# Side-chain changes in a minibinder against a MarR family regulator

A helical surface that mixes methionine, leucine and alanine with polar and charged side chains poses a problem of fit: a binder must cover the nonpolar parts without stranding the polar ones away from water. Here that surface belonged to a MarR family transcriptional regulator from Myxococcota, possibly one domain of it, and the binder had 90 residues. All structures and outcomes below are model predictions, untested by experiment.

Target sequence: MSTNDKAVAAHVLRHLARAHAKGRATRLDQLASDIGVRREDVRGVVTSLDAEGHVDARRMRLTMTGFALAASMRECHLASVRIPAPPPSQLHVA

Starting binder: SEELEKGFSEEEKKLLEKAKKIVREAKDKKKTAEKLEKAYEEAKEKGFSPKLLEAIQAARRVFASPYFDAKPNEKALERIVKTIEKVAAQ

Structure prediction before any mutation:
Amino acid sequence: MSTNDKAVAAHVLRHLARAHAKGRATRLDQLASDIGVRREDVRGVVTSLDAEGHVDARRMRLTMTGFALAASMRECHLASVRIPAPPPSQLHVA
Amino acid sequence: SEELEKGFSEEEKKLLEKAKKIVREAKDKKKTAEKLEKAYEEAKEKGFSPKLLEAIQAARRVFASPYFDAKPNEKALERIVKTIEKVAAQ
């Protein structure tokens, strides 16, 4: 759902800012796993942030405006993120 | 670098400082984005440097983002001011 995109974006920005502080490279699949959402959801959000100029999707890094945006969200978004249930393929194995 | 050789006129420097002041004094993201848009349009009409236009628009885009928190946050404002300075200086 589109309301989930704000929560995913907050986690994406936070993770990229933390990776930068630690000097770590970021990969899309690891980012999705760390957040606990599907790769497609992260890709959509990263693409949107890239289009706005806040993320360099090729390098998986924040731009200067991306850091400013991440700083604005740091306290508001950490308390509650609703992570979508795993894809049905995981649930159907049983 | 070529950015240093071009420099800004006094008029451009005044608008740059005005844009930074708008950000530092921001209390409402909608009003701040409107003020930055006005500064952008002034710069565009006067034919100011593309770097200055880009710097003002970068700041405006942060305030215009649906993800930007409307709550006052000094760290975010400081980061936006630094973004203006770095983009303008490229």

The binder met the target through its third helix, its fourth helix and the loop between them. Each mutant was built on and compared with the baseline, the best design up to that point.

## 1. P66L

Binder P66, in the loop, only grazed target E52. For the P66L mutant, predicted affinity declined sharply. The leucine made just a marginal contact with target K6. Proline restricts the backbone, so its removal may have loosened the loop with little new packing in return.

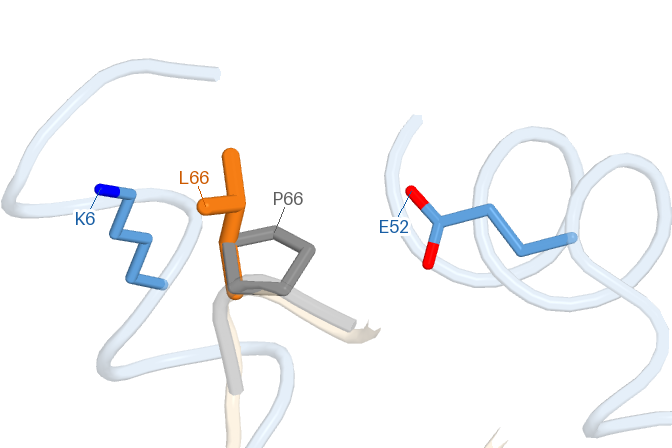
P66L near target K6 and E52, with the old side chain in gray, the new one in orange and target residues in blue. The close-ups each come from a single predicted structure, whose polar contacts are dashed; the text goes by what most predictions agree on, which may be fewer bonds.

## 2. Y67E

Binder Y67, the next loop residue, lay against target K6, A9, L49, L69 and M73. Once Y67E was introduced, the binder was predicted to hold the target much more loosely. No reliable bound arrangement emerged. A charged carboxylate was probably a poor substitute for a ring in this largely nonpolar pocket, even with a lysine nearby.

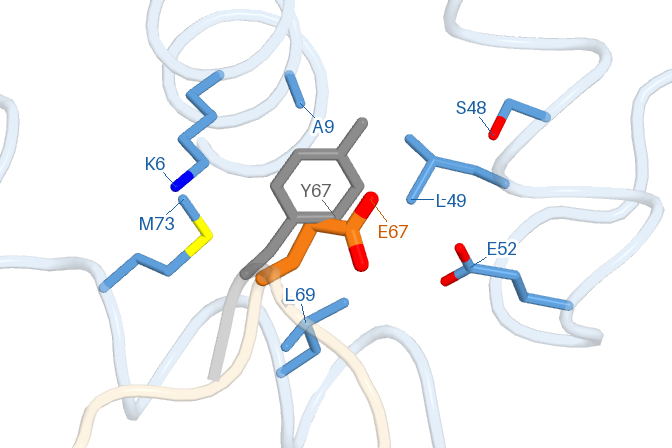
Y67E, laid onto the baseline pose, with target K6, A9, L49, L69 and M73.

## 3. R79E

Binder R79, in helix 4, rested on target F67 and A68. Given R79E, the binder was expected to bind better. The glutamate contacted target A68 and A71, and binder R61 gained a hydrogen bond to the backbone of target E52. A negative charge may suit this arginine-rich target, although no salt bridge appeared to support that idea. R79E entered the baseline.

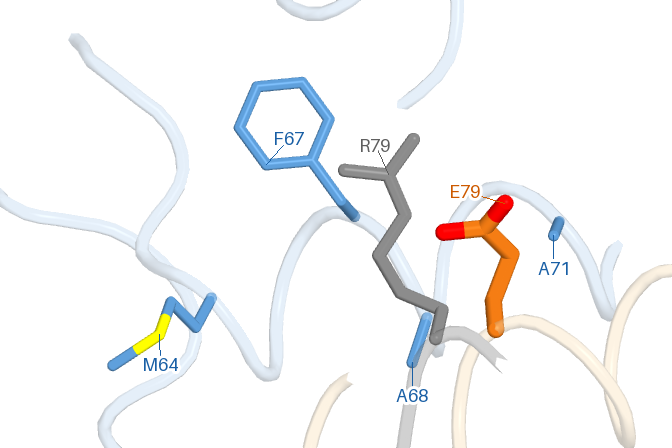
R79E beside target M64, F67, A68 and A71.

## 4. Y67F/V87N

Binder Y67 now touched target M1, K6, A9, S48, L49, L69 and M73 and hydrogen-bonded to S48, while V87 in helix 4 leaned on target M64. Set against the baseline, Y67F/V87N was a weaker predicted binder. The phenylalanine kept most of the pocket contacts but could not form the hydrogen bond. The asparagine scarcely reached target M64, and binder T83 lost contact with it too. Either the missing hydroxyl or the poorer cover of the methionine could have been responsible.

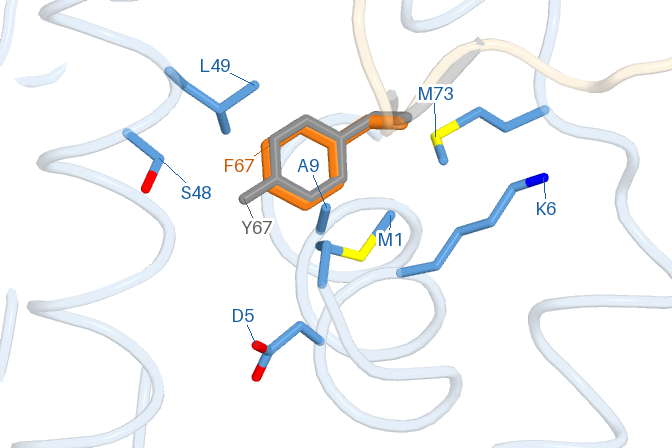
Y67F among target M1, D5, K6, A9, S48, L49 and M73.

## 5. A58G/F68A

Binder A58, in helix 3, brushed target T65, and loop residue F68 lay on target L69 and S72. In the A58G/F68A mutant, the modelled association was stronger than in the baseline. Both new residues touched the target only lightly, but their neighbours shifted. Binder D69 gained a salt bridge to target K6 and a hydrogen bond to H77, and binder R61 traded its bond to target E52 for a backbone hydrogen bond with H54. Binder Y67 left target L69, and E79 left target A68. Less bulk may have let the binder settle differently, though neither change could be credited alone. Both were carried forward.

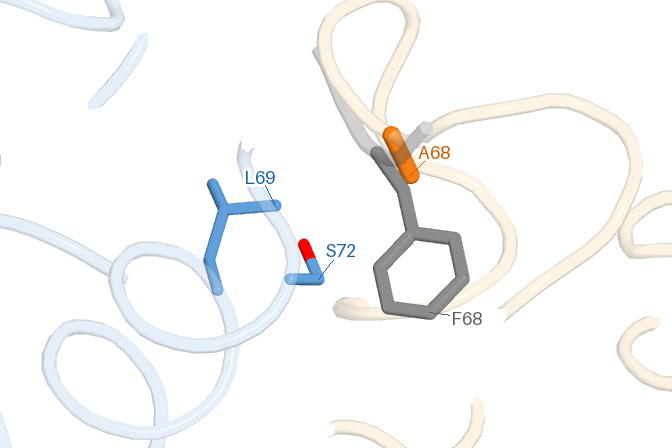
F68A beside target L69 and S72.

## 6. V62L/S65G

Binder V62, in helix 3, packed against target T65 and L69, and loop residue S65 also met target L69. For V62L/S65G, computed affinity fell steeply. The complex could not be placed with confidence. Crowding by leucine and added flexibility from glycine were both plausible causes.

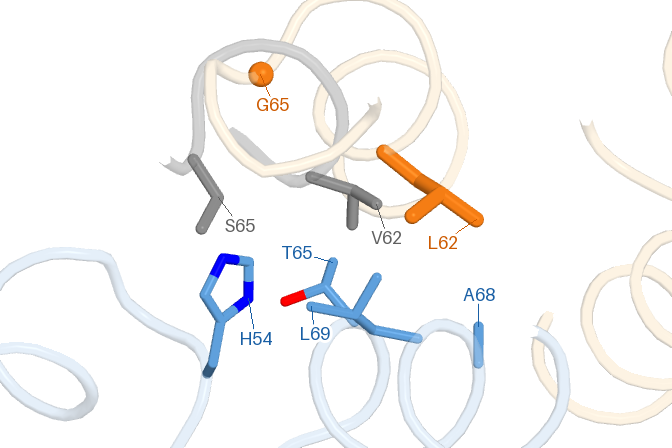
V62L/S65G with target H54, T65, A68 and L69.

## 7. V62L

Here only binder V62, the neighbour of target T65 and L69, was replaced. With V62L in place, the binder was predicted to bind more loosely. The leucine additionally reached target H54 and A68, but binder S65 lost target L69 and binder D69 lost target R74. The longer side chain may have nudged the loop away. The loss was milder than in mutant 6, suggesting that S65G had done further harm there.

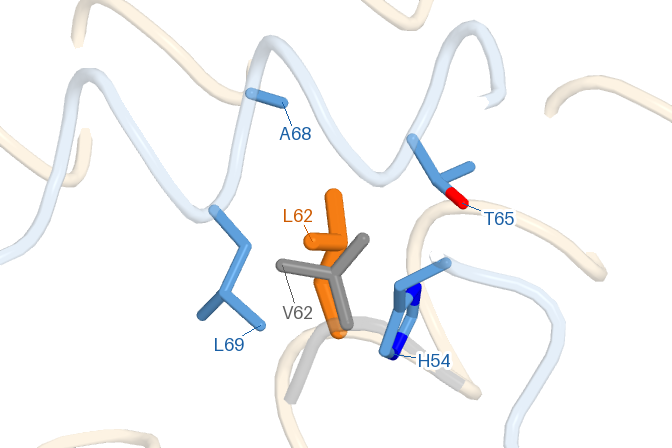
V62L with target H54, T65, A68 and L69.

## 8. R61K/V62H

Binder R61, in helix 3, made the backbone hydrogen bond with target H54, next to V62 on target T65 and L69. If given R61K/V62H, the binder was expected to bind far worse. No dependable pose was found. A bulky, polar histidine probably suited the valine's site poorly, but the lysine's share could not be separated.

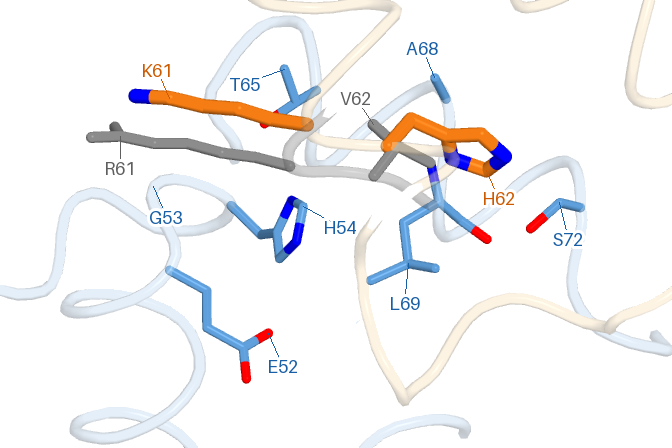
R61K/V62H near target E52, H54, T65, A68 and L69.

## 9. Y67I

Binder Y67 contacted target M1, K6, A9, S48 and L49, with its hydrogen bond to S48. Relative to the baseline, Y67I was a much weaker binder in the model. The isoleucine touched target M1, A9, L13 and L49 but gave up K6 and S48. Binder R61 lost its bond to target H54, and binder D69 parted from target R74 and H77. Hydrophobicity alone seemed insufficient, perhaps because a branched side chain could not mimic a flat ring.

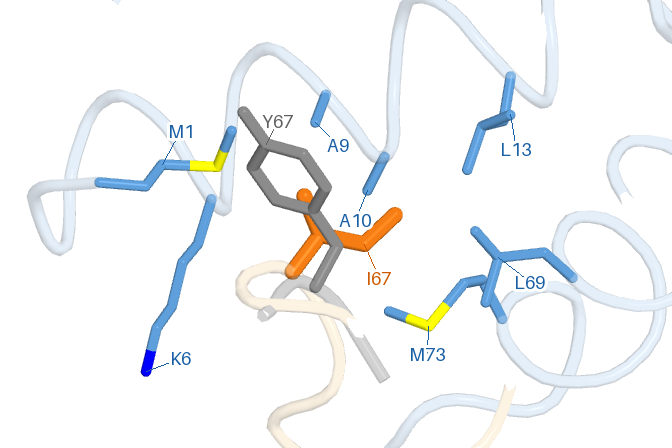
Y67I among target M1, K6, A9, L13, L69 and M73.

## 10. I80F

Binder I80, in helix 4, made slight contact with target A68. In the I80F mutant, the predicted interaction was far weaker than in the baseline. The ring pressed more fully on target A68, but binder T83 lost target T65 and binder D69 lost its bond to target H77. The extra bulk may have displaced helix 4.

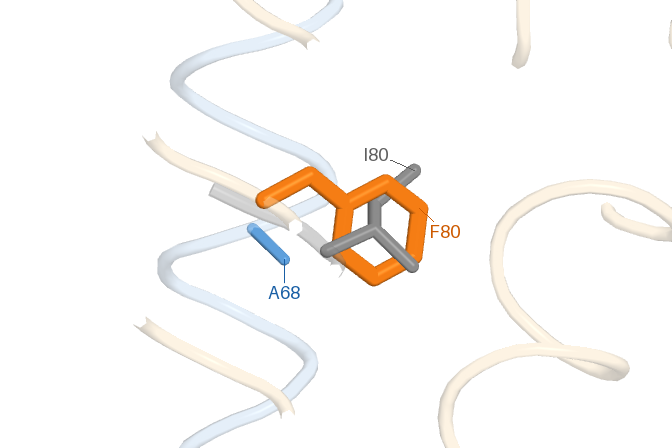
I80F beside target A68.

## 11. R61Y/I80R

These changes replaced binder R61, bonded through the backbone to target H54, and I80, at the edge of target A68. For R61Y/I80R, modelled affinity dropped greatly. No credible pose remained. A long, charged residue at binder position 80 may have been hard to accommodate, although the tyrosine could also have contributed.

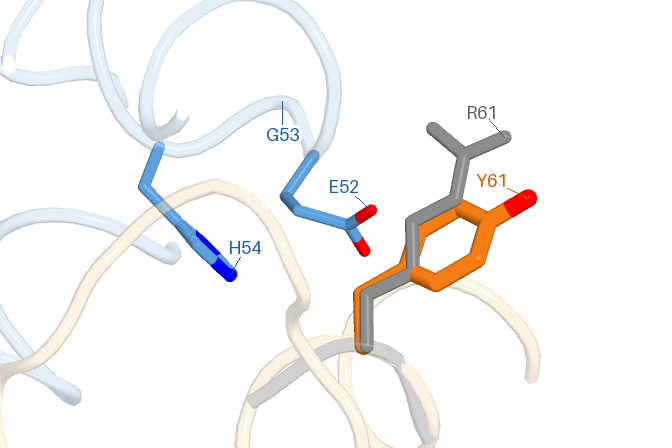
R61Y, laid onto the baseline pose, near target E52, G53 and H54.

## 12. Y67L/A68F

Binder Y67 occupied the pocket around target A9, S48 and L49, while binder A68 skimmed target K6 and L69. Once both were changed, the binder was predicted to grip much more loosely. The leucine contacted only target K6, A9 and L69, and the restored phenylalanine returned to target L69 and S72. The polar links gained in mutant 5, to target K6, H54 and H77, all disappeared. An underfilled pocket, renewed bulk beside it, or both may have unseated the loop.

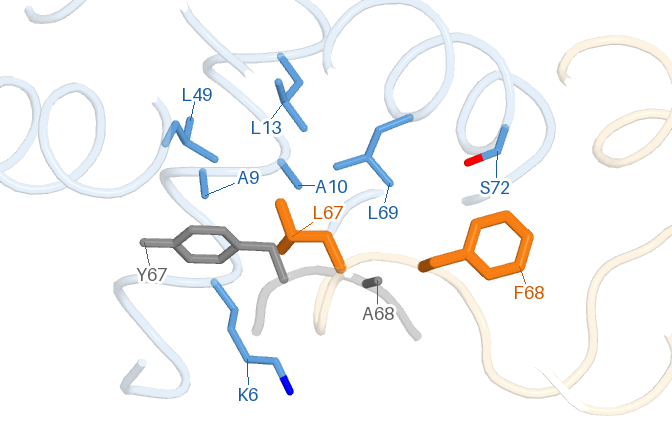
Y67L/A68F with target K6, A9, L13, L49, L69 and S72.

## 13. Y67F/D69P

Binder Y67 hydrogen-bonded to target S48, and loop residue D69 paired with target K6, touched R74 and hydrogen-bonded to H77. Given Y67F/D69P, the binder was expected to bind better. The phenylalanine kept the tyrosine's packing partners and added target D5, E52 and M73, while the proline settled on target S72 and C76. Broader packing and a stiffer loop may have outweighed the lost polar bonds, though the two changes were not separated. Both joined the baseline. The result also suggested that the tyrosine hydroxyl was dispensable, pointing toward V87N as the liability in mutant 4.

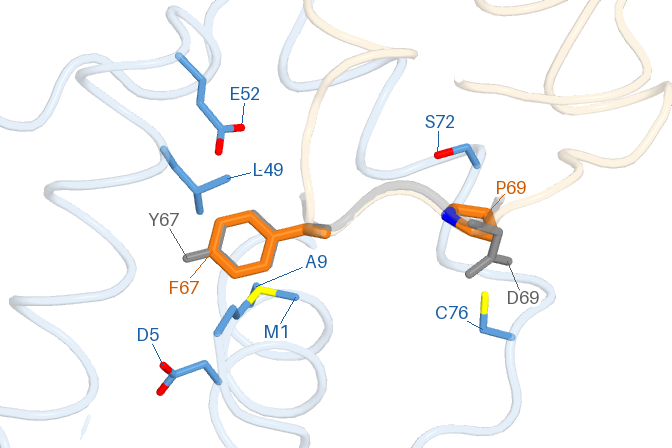
Y67F/D69P with target M1, D5, A9, L49, E52, S72 and C76.

## 14. F67I/E79V

Binder F67 spanned target M1, D5, K6, A9, S48, L49, E52 and M73, and binder E79 touched target A71. Compared with the baseline, F67I/E79V was a far weaker predicted binder. The isoleucine picked up target L69 but lost D5, S48, L49 and E52, and the valine contacted target A68 and A71. Poorer filling of the pocket and removal of the negative charge could each have mattered.

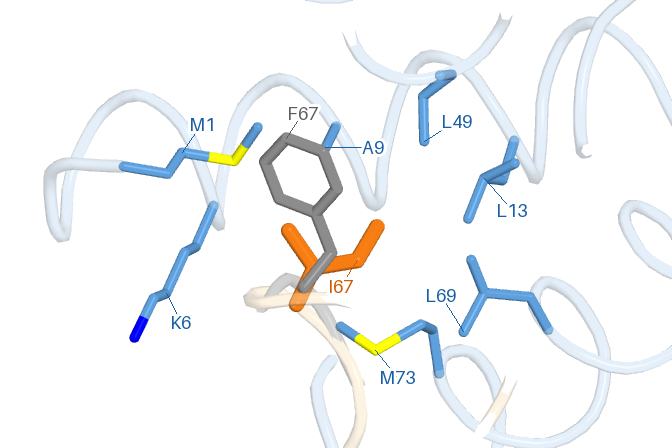
F67I among target M1, K6, A9, L13, L49, L69 and M73.

## 15. E79R/V87N

Binder E79 lay on target A71, and V87 on target M64. In the E79R/V87N mutant, the computed association was weaker than in the baseline. The arginine reached target A68 and A71, the asparagine only grazed target M64 and T65, and binder K86 moved onto M64. The decline agreed with the preference for glutamate in mutant 3, but a polar residue facing the methionine might also have caused it.

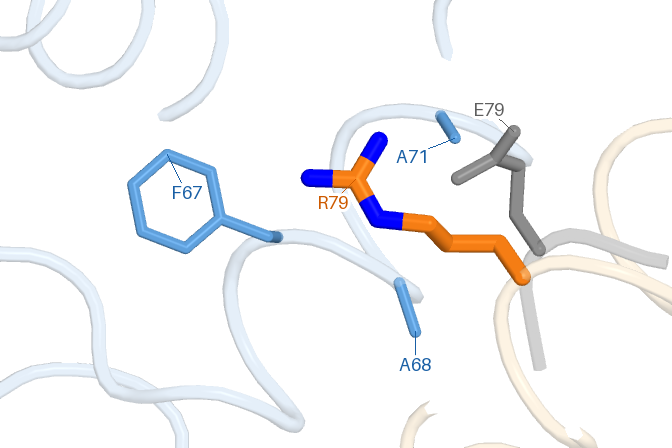
E79R beside target F67, A68 and A71.

## 16. F67I

Binder F67, with contacts extending from target M1 to M73, was changed by itself. For F67I, predicted affinity declined. The isoleucine touched target K6, A9, L13, L69 and M73, no longer reaching S48, L49 or E52, and binder P69 came off target S72. The pocket again appeared to favor a ring. The smaller loss than in mutant 14 implied that E79V had carried its own cost.

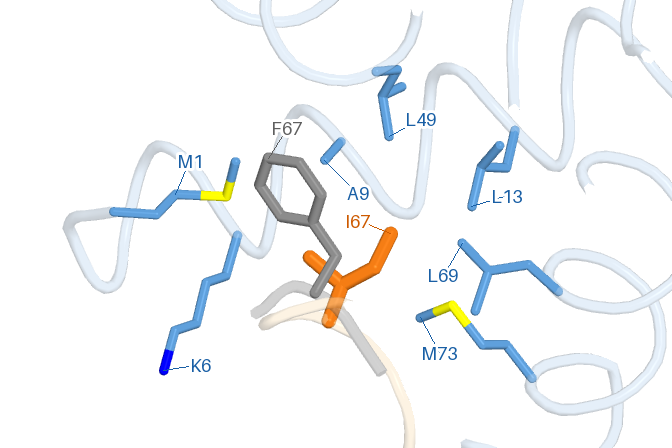
F67I with target M1, K6, A9, L13, L49, L69 and M73.

## 17. G58A/V87N

Binder G58 lightly touched target T65, and V87 covered target M64. With G58A/V87N adopted, the binder was predicted to bind far more loosely. Both new residues kept those contacts, and binder V62 and K86 gained target A68 and M64, respectively, but binder R61 lost its bond to target H54. The added methyl group may have shifted helix 3, although V87N was also present and the contacts did not explain so large a loss.

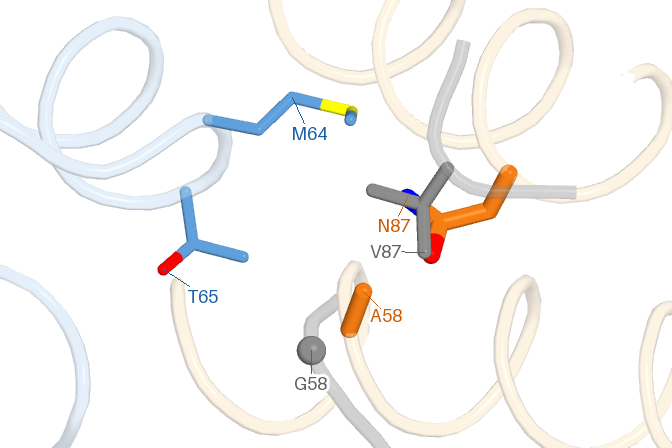
G58A/V87N near target M64 and T65.

## 18. V23L/A55M

Neither binder V23, in helix 1, nor A55, in helix 3, had a persistent target contact. If given V23L/A55M, the binder was expected to bind much worse. The leucine stayed off the target, the methionine just reached target M64, and binder T83 lost target T65. These small differences explained little, and the larger side chains may instead have disturbed the binder's own packing.

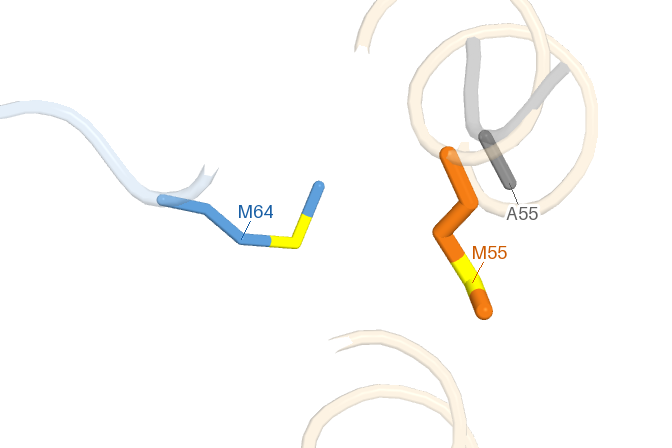
A55M near target M64.

## The resulting design

Mutant 13 was the best design overall, carrying A58G/Y67F/F68A/D69P/R79E. It was predicted to bind far better than the starting binder, with a confidently modelled interface.

Final binder: SEELEKGFSEEEKKLLEKAKKIVREAKDKKKTAEKLEKAYEEAKEKGFSPKLLEAIQGARRVFASPFAPAKPNEKALEEIVKTIEKVAAQ

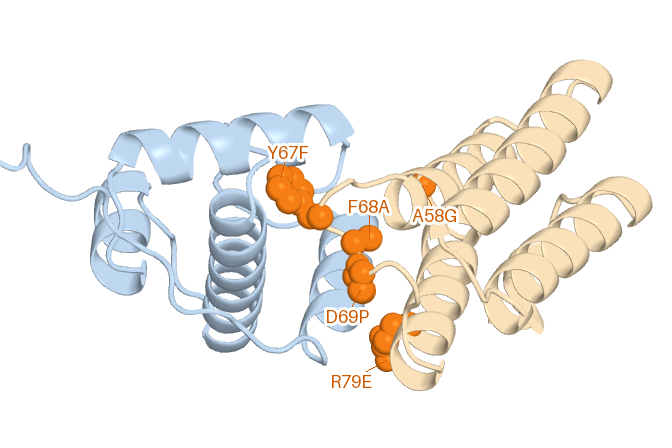
The final complex, with the target in pale blue, the binder in pale orange and side chains that differ from the start as orange spheres.

The predictions favored an interface centred on an aromatic ring at binder position 67, in the pocket around target K6, A9, L49 and M73. Glutamate and isoleucine fared poorly there, as did leucine in a double mutant. Around the ring, they favored a compact, restrained loop: S65 hydrogen-bonding to target E52, proline at 66 and, as parts of paired changes, alanine at 68 and proline at 69 against target S72 and C76.

In helix 3, the preferred design had glycine at 58, R61 in a backbone hydrogen bond with target H54, and a modest valine at 62 against target T65 and L69. In helix 4, it had glutamate at 79 beside target A71, with T83 and nonpolar V87 covering target M64. The predictions argued against extra bulk at binder positions 62 and 80, and every mutant with asparagine at 87 lost ground, though that change was never tried alone. Added contacts tended not to help when neighbouring ones were lost in exchange.